The starting design is a 64-residue helical minibinder that lays its first helix across strands and loops of an MBL fold metallo-hydrolase from Actinomycetes, with its fourth helix supporting it from the side.

Target sequence: LAATGAPHAAGADDAAAVAEAAGTAGPRALVHGDVVTVGALRLDVVALRGHTPGGVALAYREPEDARAPGSVPGRVHLLTGDSLFPGGPGRTADPAAFDALMTDLETRVFERFRDDTWVYPGHGRDTTLGIERPRLARWRARGW

Starting design: MDIIRIIMRLLYKVWRYLMNNGNAEEDKRFLLKEIDVLLKSGDIQGFPDAVEALKSLKKALESS

The predicted pose of the binder on its target:
């Protein structure tokens, strides 16, 4: 399966195949609560609107029977693209987009996942929700 | 860094490579090499679903 990279919507089966191979941030391909598979890995789709209208993160939960060195059963790994970075949310064009992104981050990420959740931004260093959670009020006051 | 974090980071790098325009062919070769290294690692045996994911990503890269 080859990824197209196009924002063009595919049908439901085609959207799943594109998401499986390539990960698409388009609103027409992925809906909050969808599950994307990459081989046998299952990744939950978390919509994080505001940096782009169709922004998504992908959440992988380690299985309870993971045996590789350093495994933590049930620990989540969150691929956040350009929506969440160490030190703040991703760039937004205006205060309404900022509020939308912060609301989605608070309700769909920080309220849902535990502190040992790893965050992998689209660029730069990784972080954890435990490191970032105490900073949420600062981000809201800062407005960016 | 534990093997699962290495796998997640590689999965994401491959994903972004496939979604980006103007990708360098050398980046693809590097990603394919990283996948092959992980597939040969004994540590990955604790994550059979990751093996299937890496094979799927390898196939997608080879077709890109």
């Amino acid at each position: 399966l080859a990824a197209t990279g196009a924002p063009h919507a595919a049908g439901a089966d085609d959207a799943a195949a594109v998401a499986e191979a390539a990960g698409t941030a388009g609103p027409r391909a992925l809906v909050h609560g969808d599950v994307v598979t990459v081989g046998a890995l299952r990744l939950d789709v978390v919509a994080l609107r505001g940096h782009t209208p169709g922004g998504v993160a992908l959440a992988y939960r380690e299985p309870e029977d993971a045996r590789a060195p350093g495994s933590v059963p049930g620990r989540v790994h969150l691929l956040t693209g350009d929506s969440l970075f160490p030190g703040g949310p991703g760039r937004t064009a205006d205060p309404a987009a900022f509020d939308a992104l912060m609301t989605d981050l608070e309700t769909r990420v920080f309220e849902r996942f535990r502190d040992d959740t790893w965050v992998y931004p689209g660029h730069g260093r990784d972080t954890t929700l435990g490191i970032e959670r105490p900073r949420l009020a600062r981000w809201r006051a800062r407005g960016w | 860094m534990d093997i699962i974090r290495i796998i997640m980071r590689l999965l994401y790098k491959v994903w972004r490579y496939l979604m980006n325009n103007g990708n360098a062919e050398e980046d693809k070769r590097f990603l394919l090499k990283e996948i092959d290294v992980l597939l040969k690692s004994g540590d990955i045996q604790g994550f059979p679903d990751a093996v299937e994911a890496l094979k799927s990503l390898k196939k997608a890269l080879e077709s890109s």

On binder helix 1, Met8, Tyr12 and Trp15 cover a largely hydrophobic surface, while Arg5 and Arg9 pair with target Asp126. Helix 4 rests on target Val38, Ala40 and Leu41. All structures and binding changes here are computational predictions, not observations. Mutations refer to the binder, and each step is built on and compared with the best design so far.

Predicted affinity for the D2S+M8Y+D49S variant drops sharply, and no reliable pose emerges. Binder Met8 had fitted among target Tyr60, His77 and Tyr120, where a rigid ring may be too bulky. Removing the salt bridge from binder Asp2 to target Arg75 could also contribute.

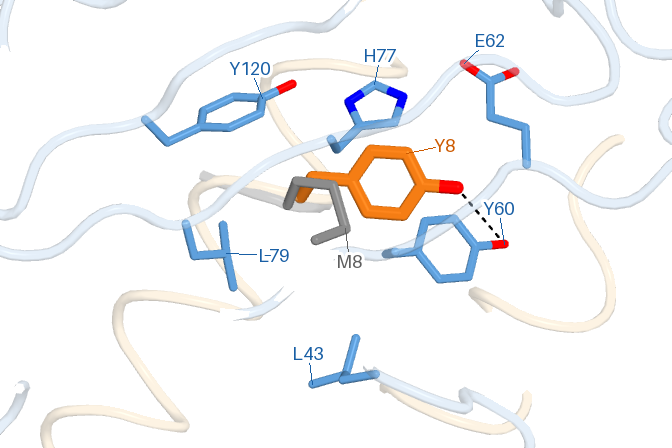
M8Y near target Tyr60, His77 and Tyr120, with the old side chain gray, the new one orange and target residues blue. These views use one predicted model apiece and draw its polar contacts as dashes; the text counts only contacts that most of the models share.

In short, the prediction for R5M+R9F is far worse. Both helix 1 arginines had formed salt bridges with target Asp126, and the variant cannot be placed with confidence. Offering that carboxylate only hydrophobic neighbors is a plausible cause.

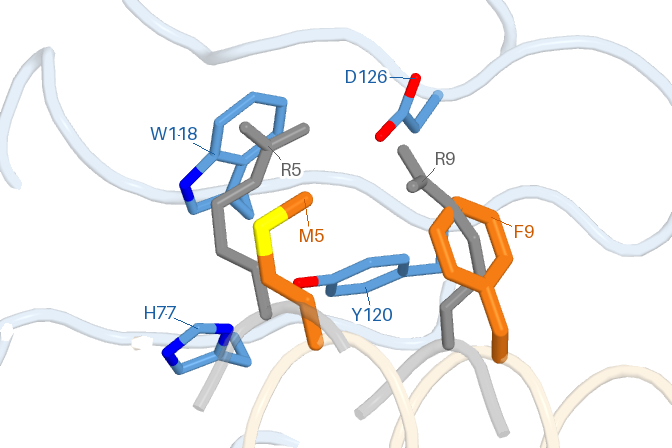
R5M+R9F beside target Trp118, Tyr120 and Asp126.

With S56T+L57F, the binder is expected to bind about as before. On helix 4, Thr56 meets target Ala22 and Val38, and Phe57 reaches target Val18 while keeping Val38. The added nonpolar contact brings no clear benefit, so the starting design stays.

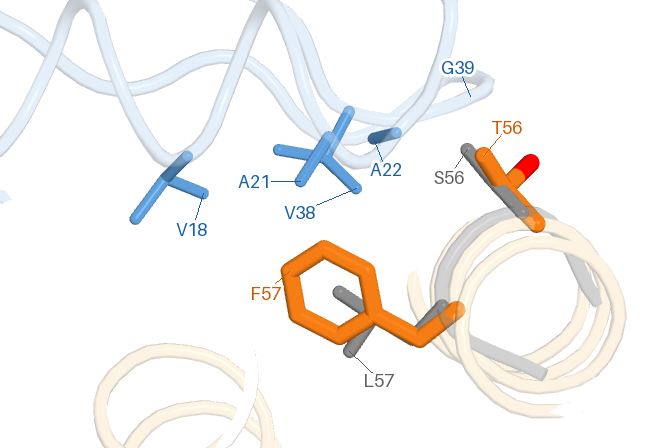
S56T+L57F with target Val18, Ala22 and Val38.

D2L+L57P+A60L is modelled as much looser than the best design so far. Binder Leu2 cannot pair with target Arg75, and Pro57 lets go of target Val38, although Leu60 meets target Ala21 in the shifted pose. Proline lacks a backbone NH and may also distort helix 4.

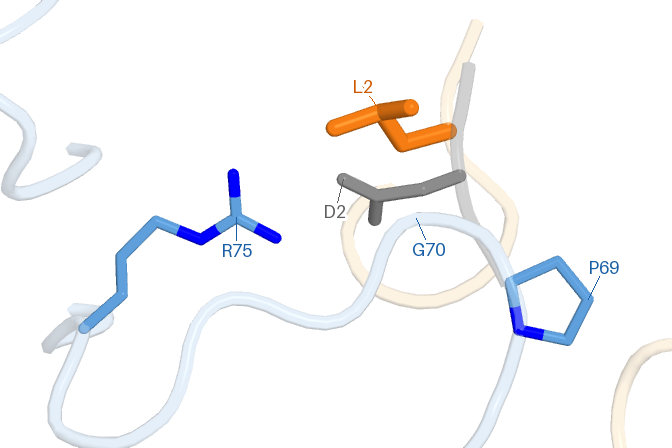
D2L near target Pro69, Gly70 and Arg75.

Computed affinity for L18N+A50V falls steeply. Binder position 18 has no lasting target contact before or after, and position 50 loses only a graze with target Leu41. The pose shifts, but these contacts do not explain the loss.

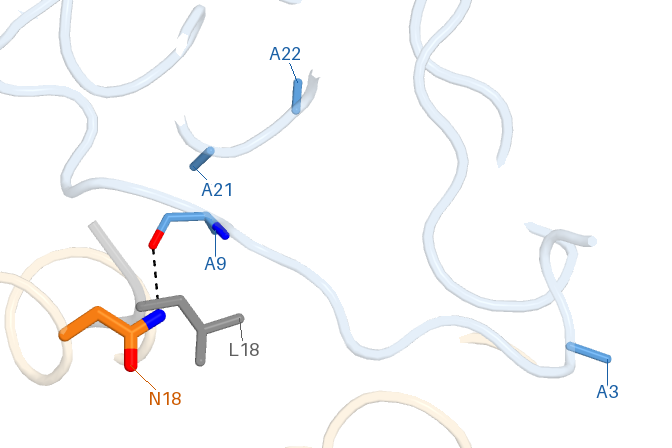
L18N with target Ala9, Ala21 and Ala22.

In a word, the prediction for I4L+A60L is neutral. Despite a shift in pose, binder Leu4 lies against target Glu62 and His77 as isoleucine did, consistent with a conservative swap. Leu60, on helix 4, only brushes target Ala17.

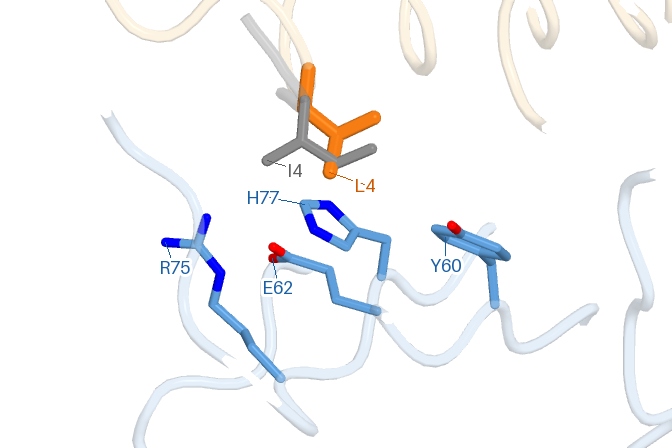
I4L beside target Glu62 and His77.

Carrying D43V+A53Y, the binder is predicted to engage the target about as readily as before. Binder Tyr53 trades contact with target Val38 for a hydrogen bond to target Tyr60, while Val43 on helix 3 loses target Pro69. Gains and losses may cancel as the pose adjusts.

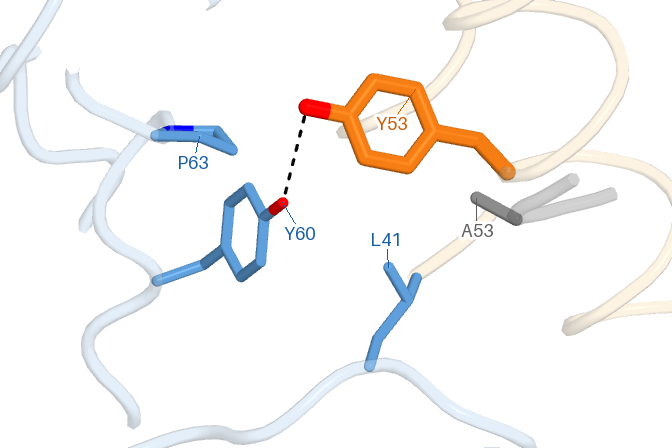
A53Y near target Leu41 and Tyr60, with the old binder laid onto the new pose.

M8E+R16N+E52D is computed to be far looser than the best design so far, with no dependable pose. Glutamate at binder position 8 would bring a charge into the target's aromatic pocket, probably at a high cost in lost hydration. Binder Arg16, which had bonded to the backbone of target Gly122, changes too, so the cause is not isolated.

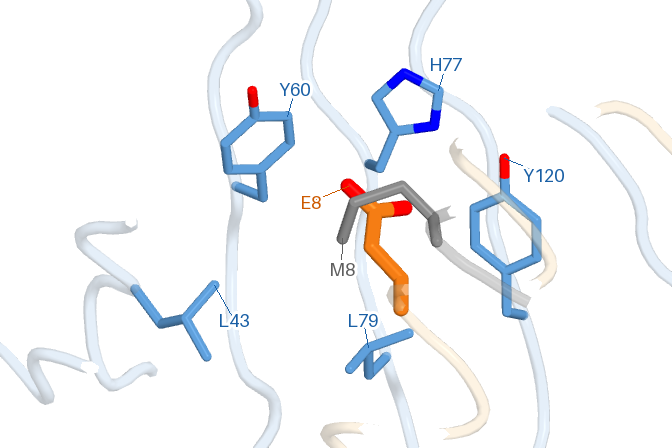
M8E among target Tyr60, His77, Leu79 and Tyr120.

Predicted affinity for M8R+R9Q+A53Q goes down. In a different pose, binder Arg8 leaves target Tyr60 and His77 to pair with target Asp126, which binder Gln9 no longer holds. Binder Gln53 hydrogen-bonds to target Tyr60. The replacement salt bridge seems a poor exchange for a filled pocket.

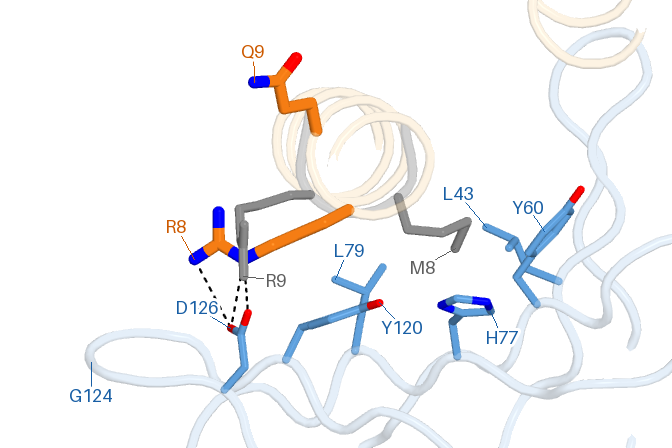
M8R+R9Q with target Tyr60, Tyr120 and Asp126.

The computed verdict on W15A+L18F+G46D is neutral. Binder Trp15 had covered target Leu43, Leu58 and Leu79. After a shift, binder Ala15 and Phe18 meet the target helix at Ala17, Val18 and Ala21, and binder Asp46 touches target Ala68. The large indole appears dispensable, at least in this combination.

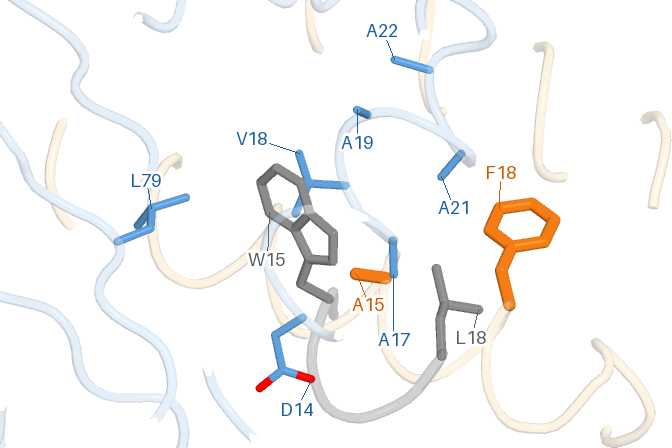
W15A+L18F near target Ala17, Val18 and Ala21.

With W15R+D43N+G46L, the binder is expected to bind much less readily. Binder Arg15 abandons the target's leucine patch for a salt bridge with target Asp14, and binder Tyr12 loses its hydrogen bond to target Gly81. Since alanine was tolerated at position 15, the charge may be what pulls helix 1 out of place.

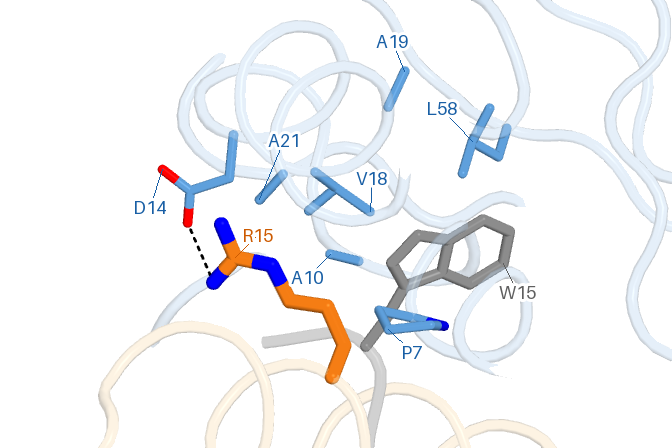
W15R with target Asp14, Val18 and Leu58.

D2W+R9S+F47Y is modelled as on par with the best design so far, which is still the starting design. Binder positions 2 and 9 give up their salt bridges to target Arg75 and Asp126, while Tyr47, in a binder loop, hydrogen-bonds to target Glu62. Either the new bond compensates or those bridges matter little.

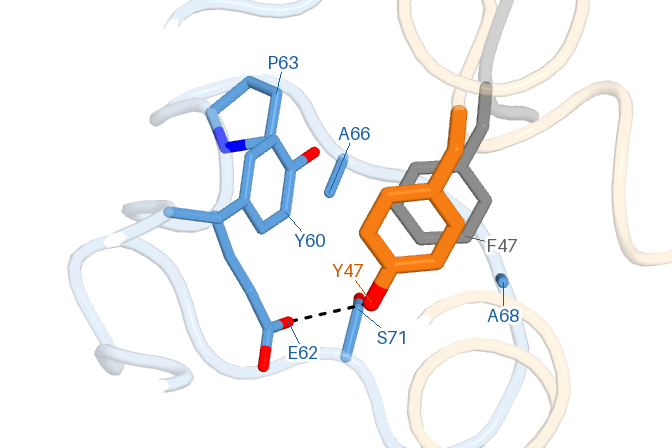
F47Y beside target Glu62, Pro63 and Ala68.

Predicted affinity for R5Q+Y12Q goes up, and both mutations carry forward. Binder Tyr12 had hydrogen-bonded to the backbone of target Gly81; Gln12 bonds to the backbone of both Thr80 and Gly81 and stays against target Leu79 and Tyr120. A flexible amide may suit this loop better than a phenol. Binder Gln5 keeps target Trp118 but loses the bridge to Asp126, and the two effects cannot be separated.

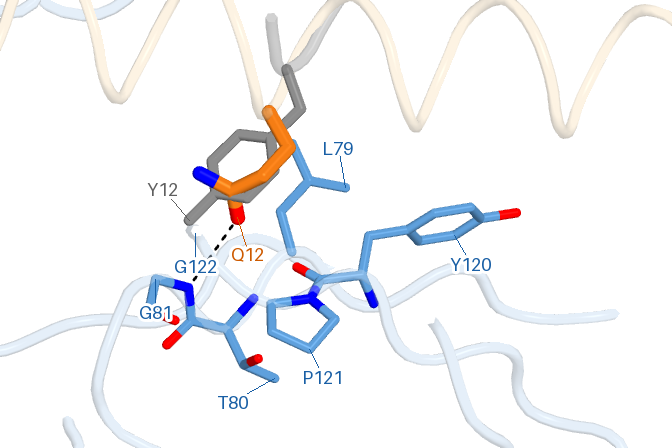
Y12Q with target Leu79, Thr80, Gly81 and Tyr120.

For M19E+D36N, the prediction in a word is unchanged, and neither mutation is kept. Binder Glu19 loses the contact methionine made with target Ala22, suggesting that it contributes little here. Position 36, on helix 2, stays out of the interface.

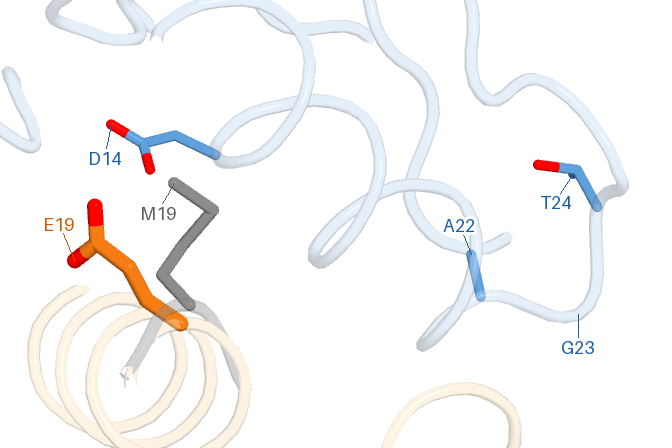
M19E near target Ala22, Gly23 and Thr24.

Given I4K+L18I+A60N, the binder is predicted to bind less readily. It adopts another pose, with binder Lys4 leaving target Glu62 and His77 for Trp118, Tyr120 and a salt bridge to Asp126. Binder Ile18 meets target Val36 and Val38, and Asn60 finds no steady partner. The new charge may favor a poorer overall fit.

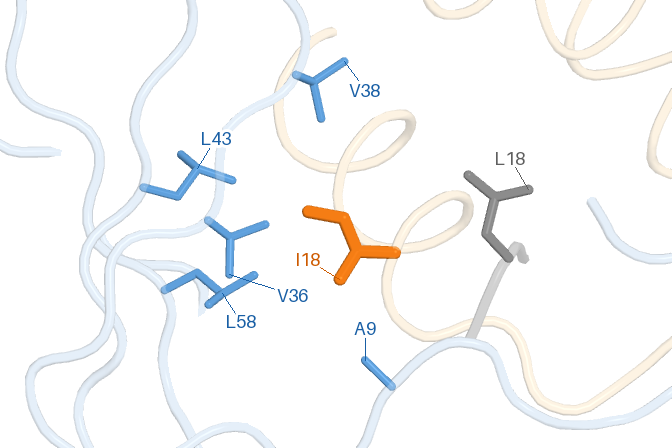
L18I near target Ala9, Val36 and Val38, with the old binder laid onto the new pose.

K13N+R16T+A60M is modelled as tighter than the best design so far and replaces it. Binder Thr16 keeps the hydrogen bond to the backbone of target Gly122 but drops the salt bridge that Arg16 had by now formed with target Asp82. Binder Met60 reaches target Ala15, Asn13 stays clear of the interface, and Arg9 gains a bond to the backbone of target Pro121. The longer reach at position 60 and a better seated helix 1 may both help.

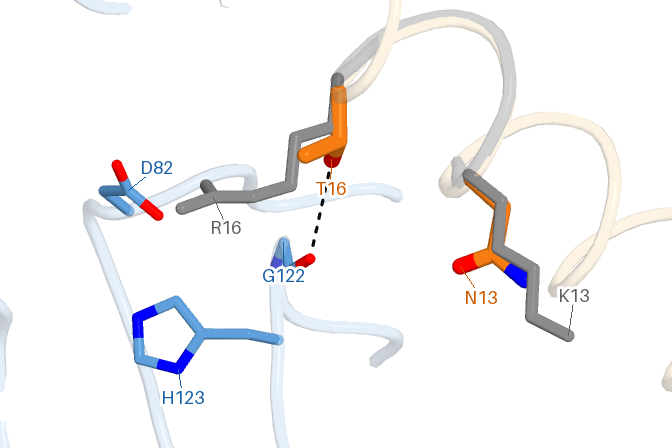
K13N+R16T with target Asp82, Gly122 and His123.

Computed affinity for W15I+E26P+F47H rises, and all three mutations are kept. Binder His47 stays on target Ala68, loses Leu41 and adds a hydrogen bond to the backbone of target Pro69. Binder Ile15 only skims the hydrophobic surface that tryptophan covered, while Pro26 has no steady target contact but might stiffen its loop. No single mutation can be credited.

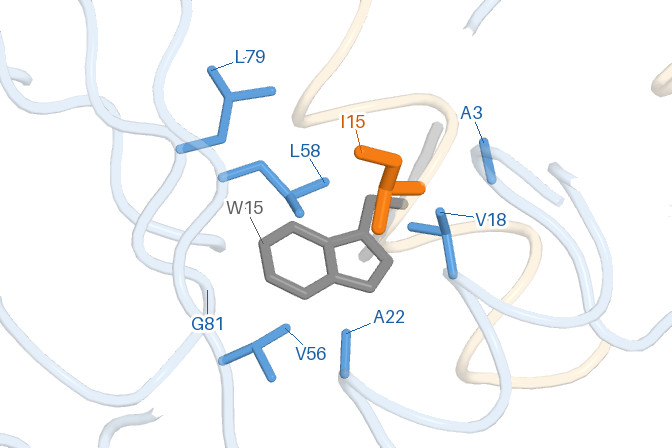
W15I near target Val18, Leu58 and Leu79.

The best design overall carries R5Q+Y12Q+K13N+W15I+R16T+E26P+F47H+A60M. It is predicted to bind far better than the start, with a confidently modelled interface.

Final design: MDIIQIIMRLLQNVITYLMNNGNAEPDKRFLLKEIDVLLKSGDIQGHPDAVEALKSLKKMLESS

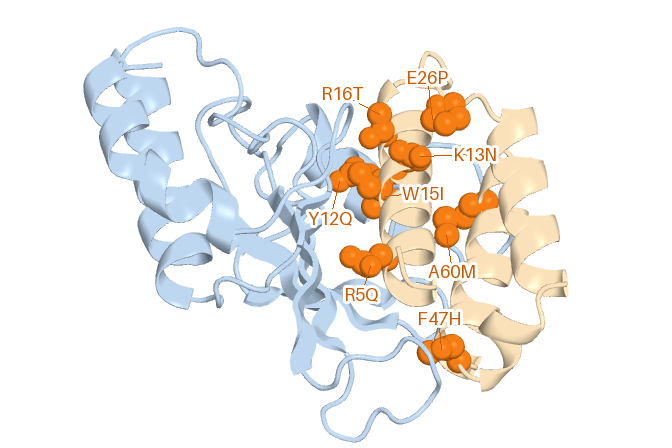
The final complex, with the target pale blue, the binder pale orange and side chains that differ from the start as orange spheres.

The predictions favor an interface carried by binder helix 1. Position 8 suits a flexible, uncharged methionine among target Tyr60, His77, Leu79 and Tyr120, flanked by aliphatic residues at binder positions 4 and 11. They also favor side chains that hydrogen-bond to the backbone of target loops: binder Gln12 to Thr80 and Gly81, binder His47 to Pro69, and binder Arg9 to Pro121, alongside its salt bridge to target Asp126. On helix 4, nonpolar Ala53, Leu57 and Met60 cover target Val38, Leu41 and Ala15. Binder position 15 can be a modest hydrophobic residue, and positions 5 and 16 can be neutral and polar.

The things to avoid are inferred from combined mutations: a charge or an aromatic ring at binder position 8, hydrophobic residues at both 5 and 9, a positive charge at 4 or 15, and proline within helix 4. Extra contacts alone do not ensure better predicted binding, and each variant whose mutation found a new salt bridge in an altered pose is predicted to bind more weakly.